The target is a recombinase family protein from Bacillota.

Target sequence: MSKLSVKNEGRKVMIYGYARVSTKGQAKEGNGLESQKKEILKKYENAKIYEESYTGTKTDRPVFNKVLDQLQEGDTLVVAKLDRLARNTIEGIRIVEDLFAKGVAVHVLNVGLLENTTMGKFFLTTMLAVAEMERNTIIERTQAGKE

Starting minibinder: SLSRTKKVIIELAKAVGIDVKELFEEYEKELAQNDSEKTEDQIMLQAFMAKLNKKMKAASEKEKKKIMSTIAKVLIKNGIKEEIIDKYLQ

A model of the two together, with the target as the first chain:
């Protein structure tokens, strides 16, 4: 407790929610973004919600980057699903790893609260291991399909 | 017609005492709600992680350690590098 207090002097720990429309050309985000916002607020009524409408390259996420810059040790980032953080499972897991290194917990509502604890690391390890099998299977099928 | 990934997920479920029928029920529920960005393997993984999370929350500390060890063993048996597993268990 005292270490957290020192690193976050004069600042209360925050709960940030992040919602994103993940498909190109989805100009009407109300249903997708509204649903994610409702799920986040149902769990954390005081969450500060950031919303992003994808427009342009798939790597350009200025709102998400703003949220990442604001996250500090002791904070929690809440997303409805892991794929709101990234295009694929492996990338999403690596983002969570980076947040763990900052002392930030991640609540993926359809999976669970992922903290930098033995339990959280175990969940990440399990997801990463299975995601690696999926990736290797796709590579093997592509190579086998070539003459 | 089950992918290798789905077969390993089913093996994981059996090894830790997750009912395979319940796993498929959760998978089918998530599949019906899928907005087409996730593969079937990713949906099965989500279903498994949801069931695993529920089981871990209900487990004693001794049972949690056994479940983690069991999952690690199944993953290594299926070719996952021990380095990946060790990275997150420190």
């Amino acid at each position: 407790m005292s270490k957290l207090s020192v690193k976050n002097e004069g600042r209360k720990v925050m709960i940030y929610g992040y919602a994103r429309v993940s498909t190109k050309g989805q100009a009407k985000e109300g249903n997708g973004l509204e649903s994610q916002k409702k799920e986040i607020l149902k769990k954390y009524e005081n969450a500060k919600i950031y919303e992003e409408s994808y427009t342009g390259t798939k790597t350009d996420r200025p709102v998400f980057n703003k949220v990442l810059d604001q996250l500090q040790e002791g904070d929690t980032l809440v997303v409805a699903k892991l794929d709101r953080l990234a295009r694929n499972t492996i990338e999403g897991i690596r983002i969570v790893e980076d947040l763990f290194a900052k002392g930030v917990a991640v609540h993926v509502l359809n999976v669970g609260l992922l903290e930098n604890t033995t339990m959280g690391k175990f969940f990440l390890t399990t997801m990463l291991a299975v995601a690696e099998m999926e990736r290797n299977t796709i590579i093997e099928r592509t190579q086998a399909g070539k003459e | 017609s089950l992918s290798r990934t789905k077969k390993v997920i089913i093996e994981l479920a059996k090894a830790v005492g997750i009912d395979v029928k319940e796993l498929f029920e959760e998978y089918e529920k998530e599949l019906a709600q899928n907005d087409s960005e996730k593969t079937e393997d990713q949906i099965m993984l989500q279903a498994f992680m949801a069931k695993l999370n529920k089981k871990m929350k209900a487990a004693s500390e001794k049972e949690k350690k056994k479940i983690m060890s069991t999952i690690a063993k199944v993953l290594i048996k299926n070719g996952i590098k021990e380095e990946i597993i060790d990275k997150y268990l420190q």

Every structure and binding outcome here comes from a computed prediction of the interface, and none is measured.

## Candidate 1

Histidine in place of Gln42 and phenylalanine in place of Met56 score below the starting binder, which remains the template, the best design so far. Position 42 makes little contact either way. Met56 lies against the target's Met119, Phe122 and Phe123, while the new ring loses Phe122, as does the binder's Leu52. A flexible chain may fit this patch better, though neither edit is tested alone.

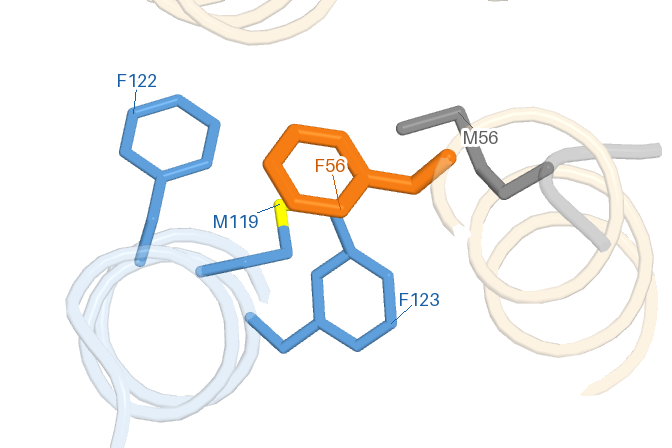
Phenylalanine (new, orange) in place of Met56 (old, gray), with target Met119, Phe122 and Phe123 in blue. Throughout, dashed lines are the polar contacts of just the one model drawn; the discussion ignores those that don't recur across predictions.

## Candidate 2

Tryptophan in place of Val8, with valine in place of Leu45, is expected to reduce affinity sharply. In the template, Val8 meets target Met133, and Leu45 meets target Met127 and Val130. The edited binder cannot be placed reliably, so crowding at 8 and lost reach at 45 are only possible explanations.

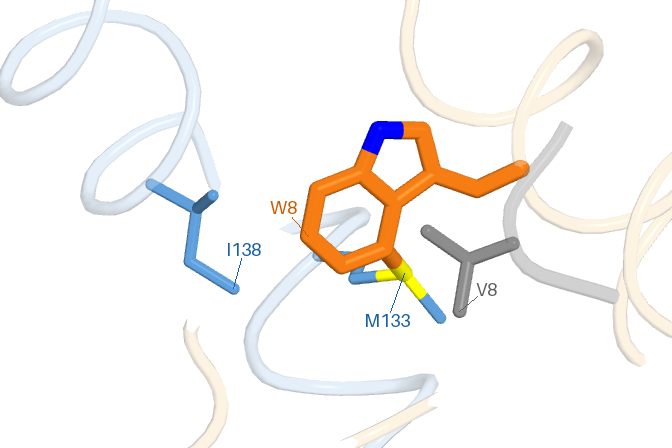
Tryptophan in place of Val8, with target Met133 and Ile138.

## Candidate 3

Isoleucine in place of Met49 scores above the template and is carried forward. This helix 3 position keeps target Thr126 and Met127 and trades Phe123 for Val111. Elsewhere, binder Glu30 gains a salt bridge to target Lys81, and binder Gln33 and Asn34 gain backbone hydrogen bonds to target Asn31 and Lys28. The shorter, branched side chain may let the binder settle differently.

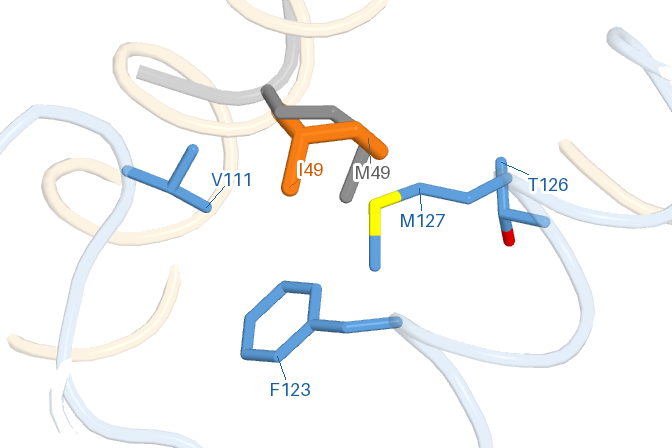
Isoleucine in place of Met49, with target Val111, Phe123, Thr126 and Met127.

## Candidate 4

Phenylalanine in place of Ala50 and serine in place of Tyr88 leave predicted affinity about the same, and neither is kept. Phe50 adds target Asn110 to the existing Val111 contact, while Ser88 keeps target Thr125 but loses Lys121. The binder's Glu30 salt bridge also goes, so gains and losses may cancel.

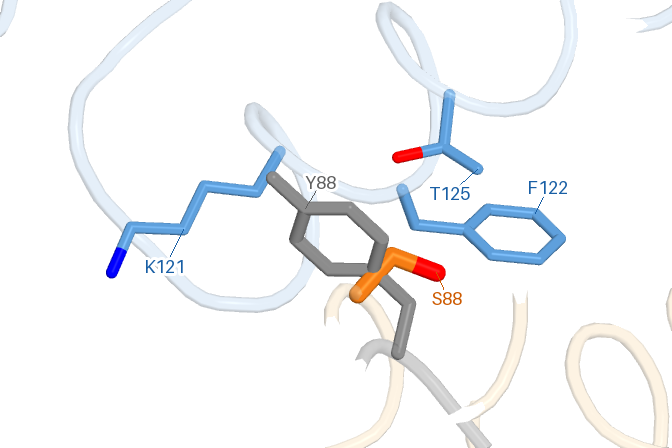
Serine in place of Tyr88, with target Lys121, Phe122 and Thr125.

## Candidate 5

With tyrosine in place of Ile80, the binder scores far below the template. Ile80 sits in a loop against target Ala129 and Met133. A large ring with a polar tip may not fit there, but the prediction gives no dependable bound arrangement to check.

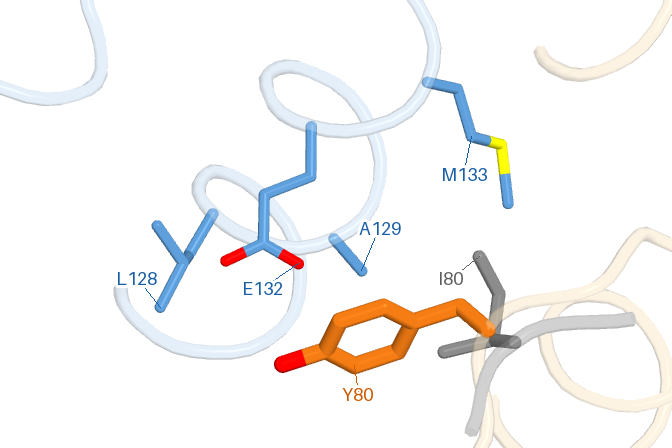
Tyrosine in place of Ile80, with target Leu128, Ala129, Glu132 and Met133.

## Candidate 6

Phenylalanine in place of Lys38 and leucine in place of Lys64 are expected to enhance affinity greatly, and both enter the template. In its loop, Lys38 forms a salt bridge with target Asp83. Phe38 gives that up and spreads across target Leu82, Asp83, Ala86, Arg87, Asn88 and Thr89. Position 64 touches target Met119 before and after. The ring's broad packing is a plausible cause, though leucine may also suit the nonpolar methionine better, and the edits are not separated.

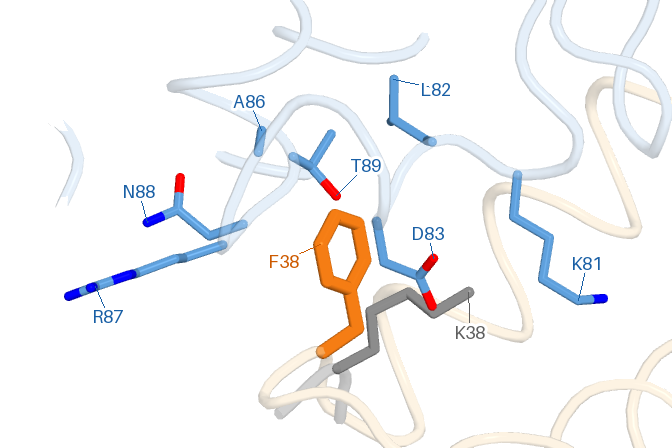
Phenylalanine in place of Lys38, with target Leu82, Asp83 and Ala86 through Thr89.

## Candidate 7

Valine in place of Gln46, glycine in place of Ile49 and threonine in place of Ile71 together score above the template and replace it. Val46 only grazes target Leu82 and Val111, and Gly49 gives up most of isoleucine's packing. However, binder Leu45 gains target Thr89 and Ala131, and Thr71 adds target Thr126 alongside Phe122. Smaller side chains may let helix 3 sit closer, though no single edit can take the credit.

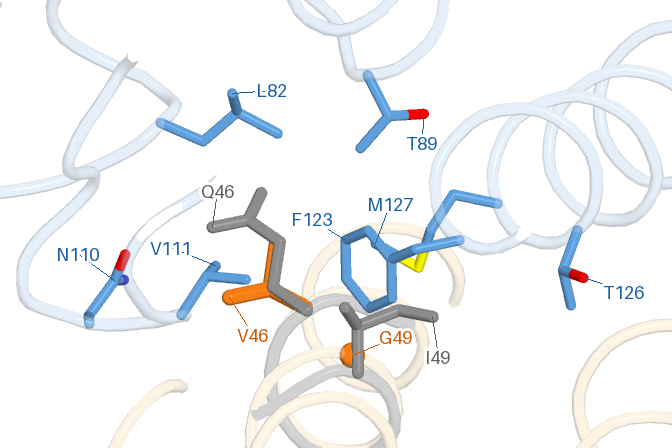
Glycine in place of Ile49 and valine in place of Gln46, with target Leu82, Val111, Phe123 and Met127.

## Candidate 8

Tryptophan in place of Leu64, paired with tyrosine in place of Thr71, is expected to reduce affinity. Position 64 moves from target Met119 to Phe122, while Tyr71 keeps target Phe122 and hydrogen bonds to Thr126. Helix 1 contacts rearrange, and binder Phe38 loses target Asn88, suggesting that these bulky rings on helix 4 shift the whole binder.

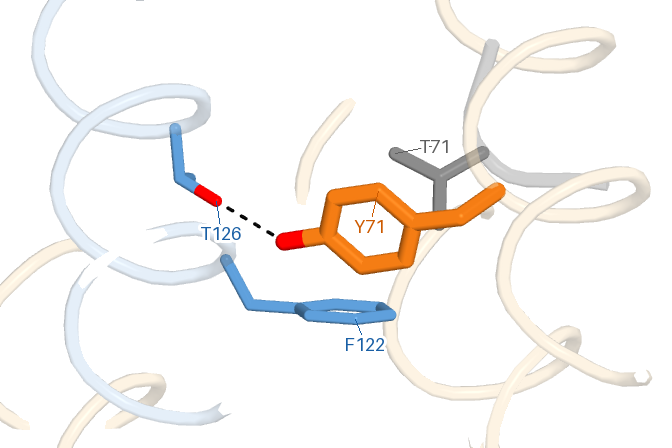
Tyrosine in place of Thr71, with target Phe122 and Thr126.

## Candidate 9

Aspartate in place of Gln33 scores level with the template, which stays. At this end of helix 2, the backbone bond to target Asn31 persists, and the bond to target Lys81 passes from side chain to backbone. Binder Glu30 loses its salt bridge at no apparent net cost.

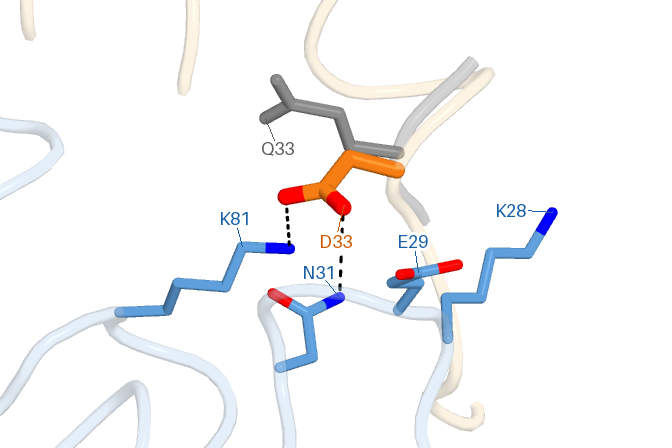
Aspartate in place of Gln33, with target Lys28, Glu29, Asn31 and Lys81.

## Candidate 10

Glycine in place of Glu30 makes little difference to expected affinity and is not adopted. It removes the salt bridge to target Lys81, along with hydrogen bonding and packing at target Asn110. Such polar contacts may earn little because water competes for the same groups.

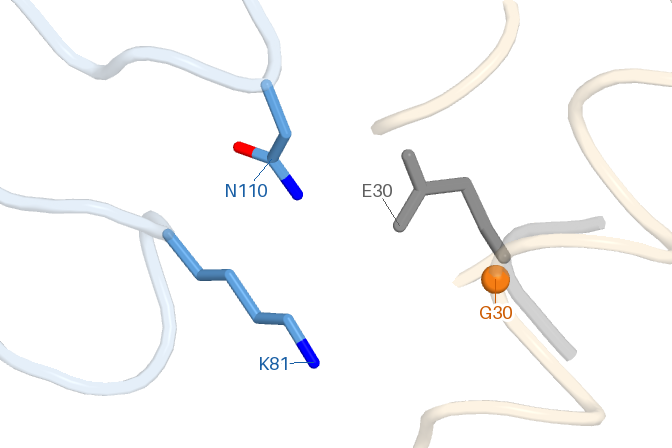
Glycine in place of Glu30, with target Lys81 and Asn110.

## Candidate 11

This candidate has tryptophan in place of Asp35, aspartate in place of Met56 and methionine in place of Tyr88, and it scores below the template. Trp35 rests on target Lys81 and Asp83, giving up hydrogen bonds to Lys28 and Asn31 and a salt bridge to Arg84. Asp56 loses target Phe122 and Phe123, while Met88 adds target Thr125. Either the lost polar network or a charge beside the hydrophobic patch could be responsible.

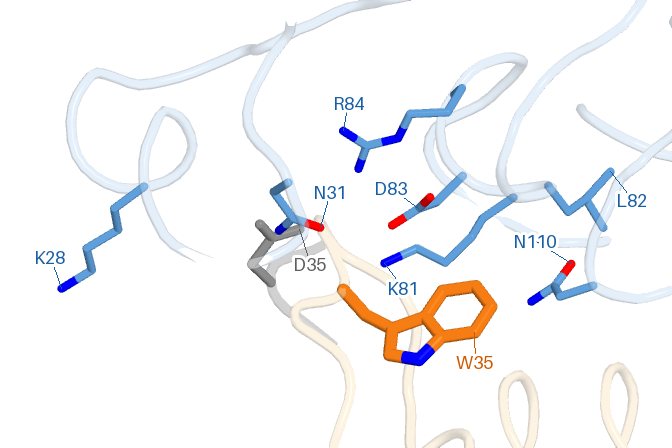
Tryptophan in place of Asp35, with target Lys28, Asn31, Lys81, Asp83 and Arg84.

## Candidate 12

With valine in place of Lys57 and tryptophan in place of Tyr88, predicted affinity holds steady and the template stands. Val57 loses lysine's salt bridge to target Glu115 and its hydrogen bond to the Leu113 backbone. Trp88 adds target Thr118 and Lys121 to Phe122, without a net benefit for the pair.

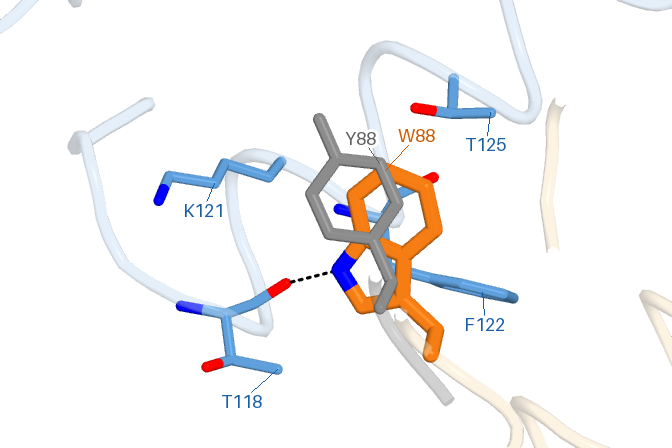
Tryptophan in place of Tyr88, with target Thr118, Lys121, Phe122 and Thr125.

## Candidate 13

Phenylalanine in place of Asp35, isoleucine in place of Ala50 and tryptophan in place of Met68 are expected to reduce affinity. Phe35 hardly reaches the target, Ile50 adds target Asn110, and Trp68 keeps target Thr118 and Phe122. As in candidate 11, losing the polar bonds of binder Asp35 is a reasonable but unproven explanation.

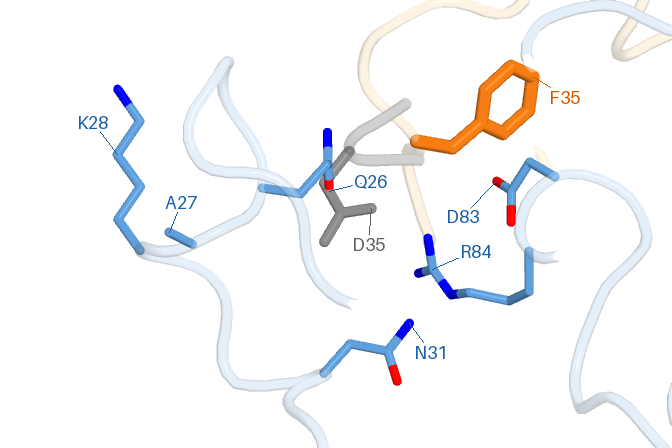
Phenylalanine in place of Asp35, with target Gln26, Lys28, Asn31, Asp83 and Arg84.

## Candidate 14

Leucine in place of Ala50, phenylalanine in place of Asn53 and leucine in place of Thr71 roughly tie with the template and are set aside. Phe53 extends from target Phe123 to Val111, Gly112, Leu114 and Met119, and Leu50 adds target Asn110. This may be offset by Leu71 losing target Thr126, and by binder Glu30 and Lys57 losing hydrogen bonds.

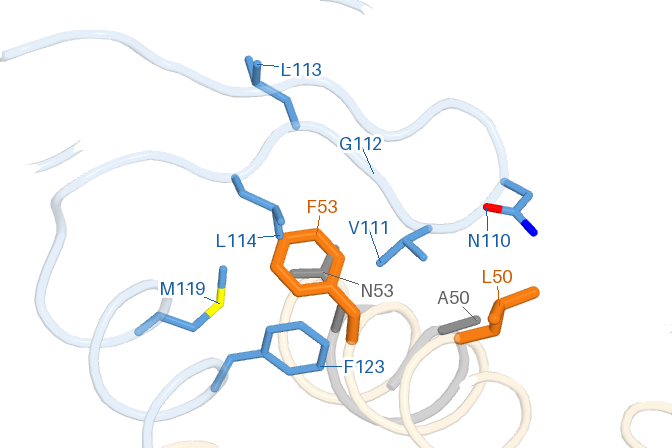
Phenylalanine in place of Asn53 and leucine in place of Ala50, with target Asn110 through Leu114, Met119 and Phe123.

## Candidate 15

Serine in place of Asp19 and glutamate in place of Gln33 are predicted to be neutral, so the template is unchanged. Loop position 19 has no consistent target partner either way. Glu33 turns the hydrogen bond with target Lys81 into a salt bridge, again suggesting that pairing with this lysine matters little.

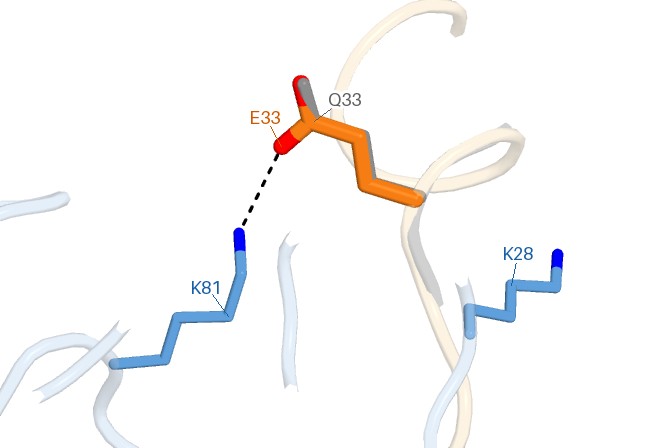
Glutamate in place of Gln33, with target Lys28 and Lys81.

## Candidate 16

Isoleucine in place of Val46 scores about even with the template and is not retained. The extra carbon firms up glancing contacts with target Leu82, Thr89 and Val111. The contacts do not explain why this brings no gain.

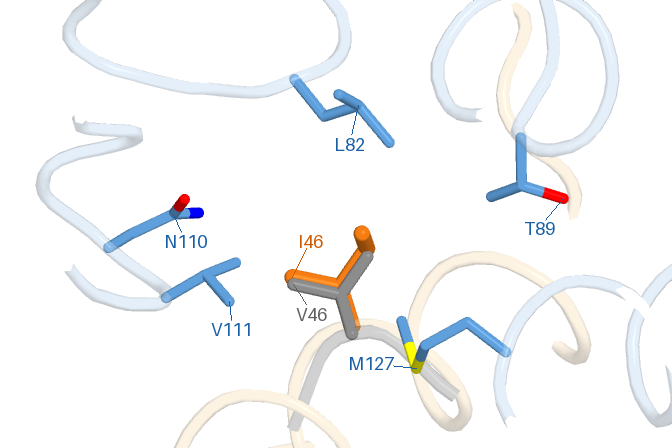
Isoleucine in place of Val46, with target Leu82, Thr89, Asn110, Val111 and Met127.

## Candidate 17

Asparagine in place of Ser36 and phenylalanine in place of Lys57 leave expected affinity, and the template, where they are. Asn36 lets go of target Asp83, and Phe57 keeps only target Met119. Binder Glu37 forms salt bridges with target Arg20 and Arg84 as binder Asp35 loses its own, so the loop may compensate by rearranging.

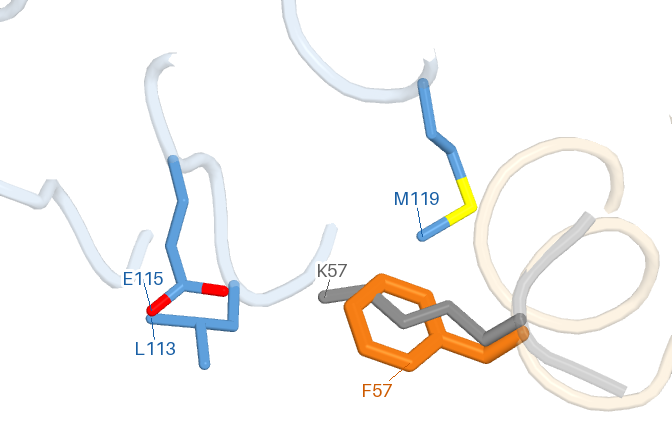
Phenylalanine in place of Lys57, with target Leu113, Glu115 and Met119.

## Candidate 18

Valine in place of Ile9, tyrosine in place of Ala72 and threonine in place of Ile85 score on a par with the template and are not kept. Val9 draws back from target Val130, and position 85 stays marginal. Tyr72 reaches target Phe122 as binder Tyr88 leaves it for target Glu97, perhaps an even exchange.

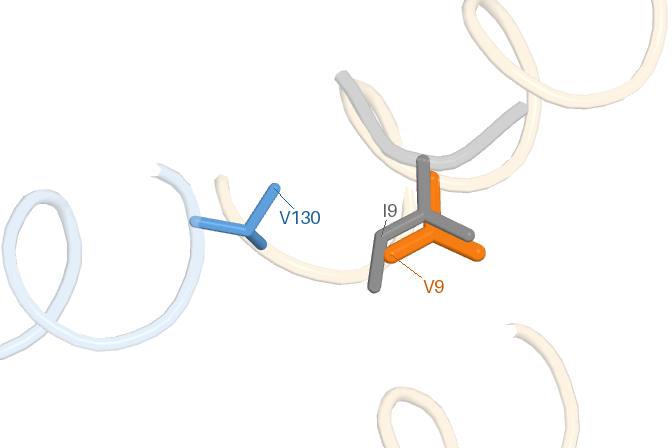
Valine in place of Ile9, with target Val130.

## Candidate 19

Leucine in place of Lys57 has no clear effect on predicted affinity, and the template stays. It preserves packing against target Met119 but drops the bonds to Leu113 and Glu115. Together with the valine and phenylalanine variants, this isolated edit suggests those polar bonds are dispensable.

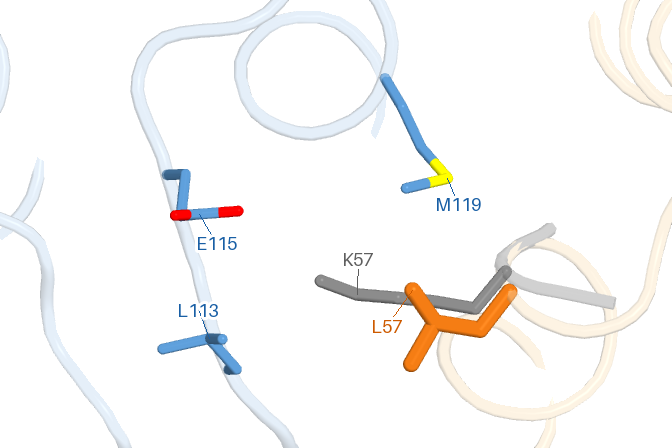
Leucine in place of Lys57, with target Leu113, Glu115 and Met119.

## What the predictions favor

The best design overall is candidate 7, which scores far above the start and differs from it by Phe38, Val46, Gly49, Leu64 and Thr71.

Final sequence: SLSRTKKVIIELAKAVGIDVKELFEEYEKELAQNDSEFTEDQIMLVAFGAKLNKKMKAASEKELKKIMSTTAKVLIKNGIKEEIIDKYLQ

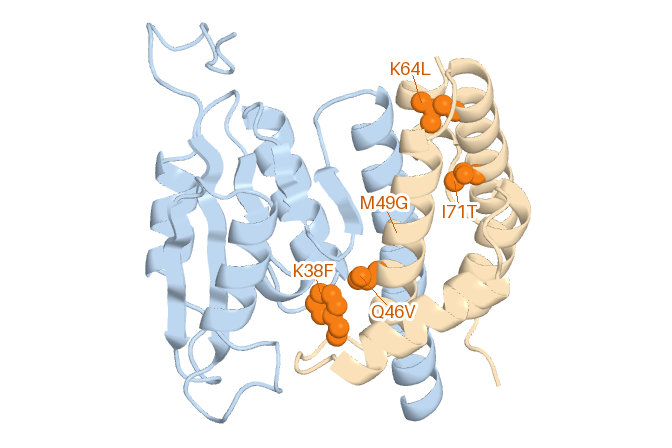
The final complex, with the target pale blue, the binder pale orange and side chains that differ from the start as orange spheres.

The predictions favor a mostly nonpolar face against the target's helical stretch from Met119 to Met133, supplied by binder Val8, Leu45, Met56, Leu64, Met68, Leu75 and Ile80. They also favor an aromatic ring at binder position 38, lying across the target's Leu82 to Thr89 region, together with leucine at 64. Small side chains at 46, 49 and 71 do well as a group, and aspartate at 35 appears to suit the target's polar Lys28, Asn31 and Arg84.

Binder positions 30, 33 and 57 tolerate change, and extra salt bridges or packing do not by themselves promise higher predicted affinity. The clearest edit to avoid is tyrosine at 80. The other warnings come from combined edits: above all tryptophan at 8 with valine at 45, then aromatics at 35, phenylalanine or aspartate at 56, and large rings at both 64 and 71.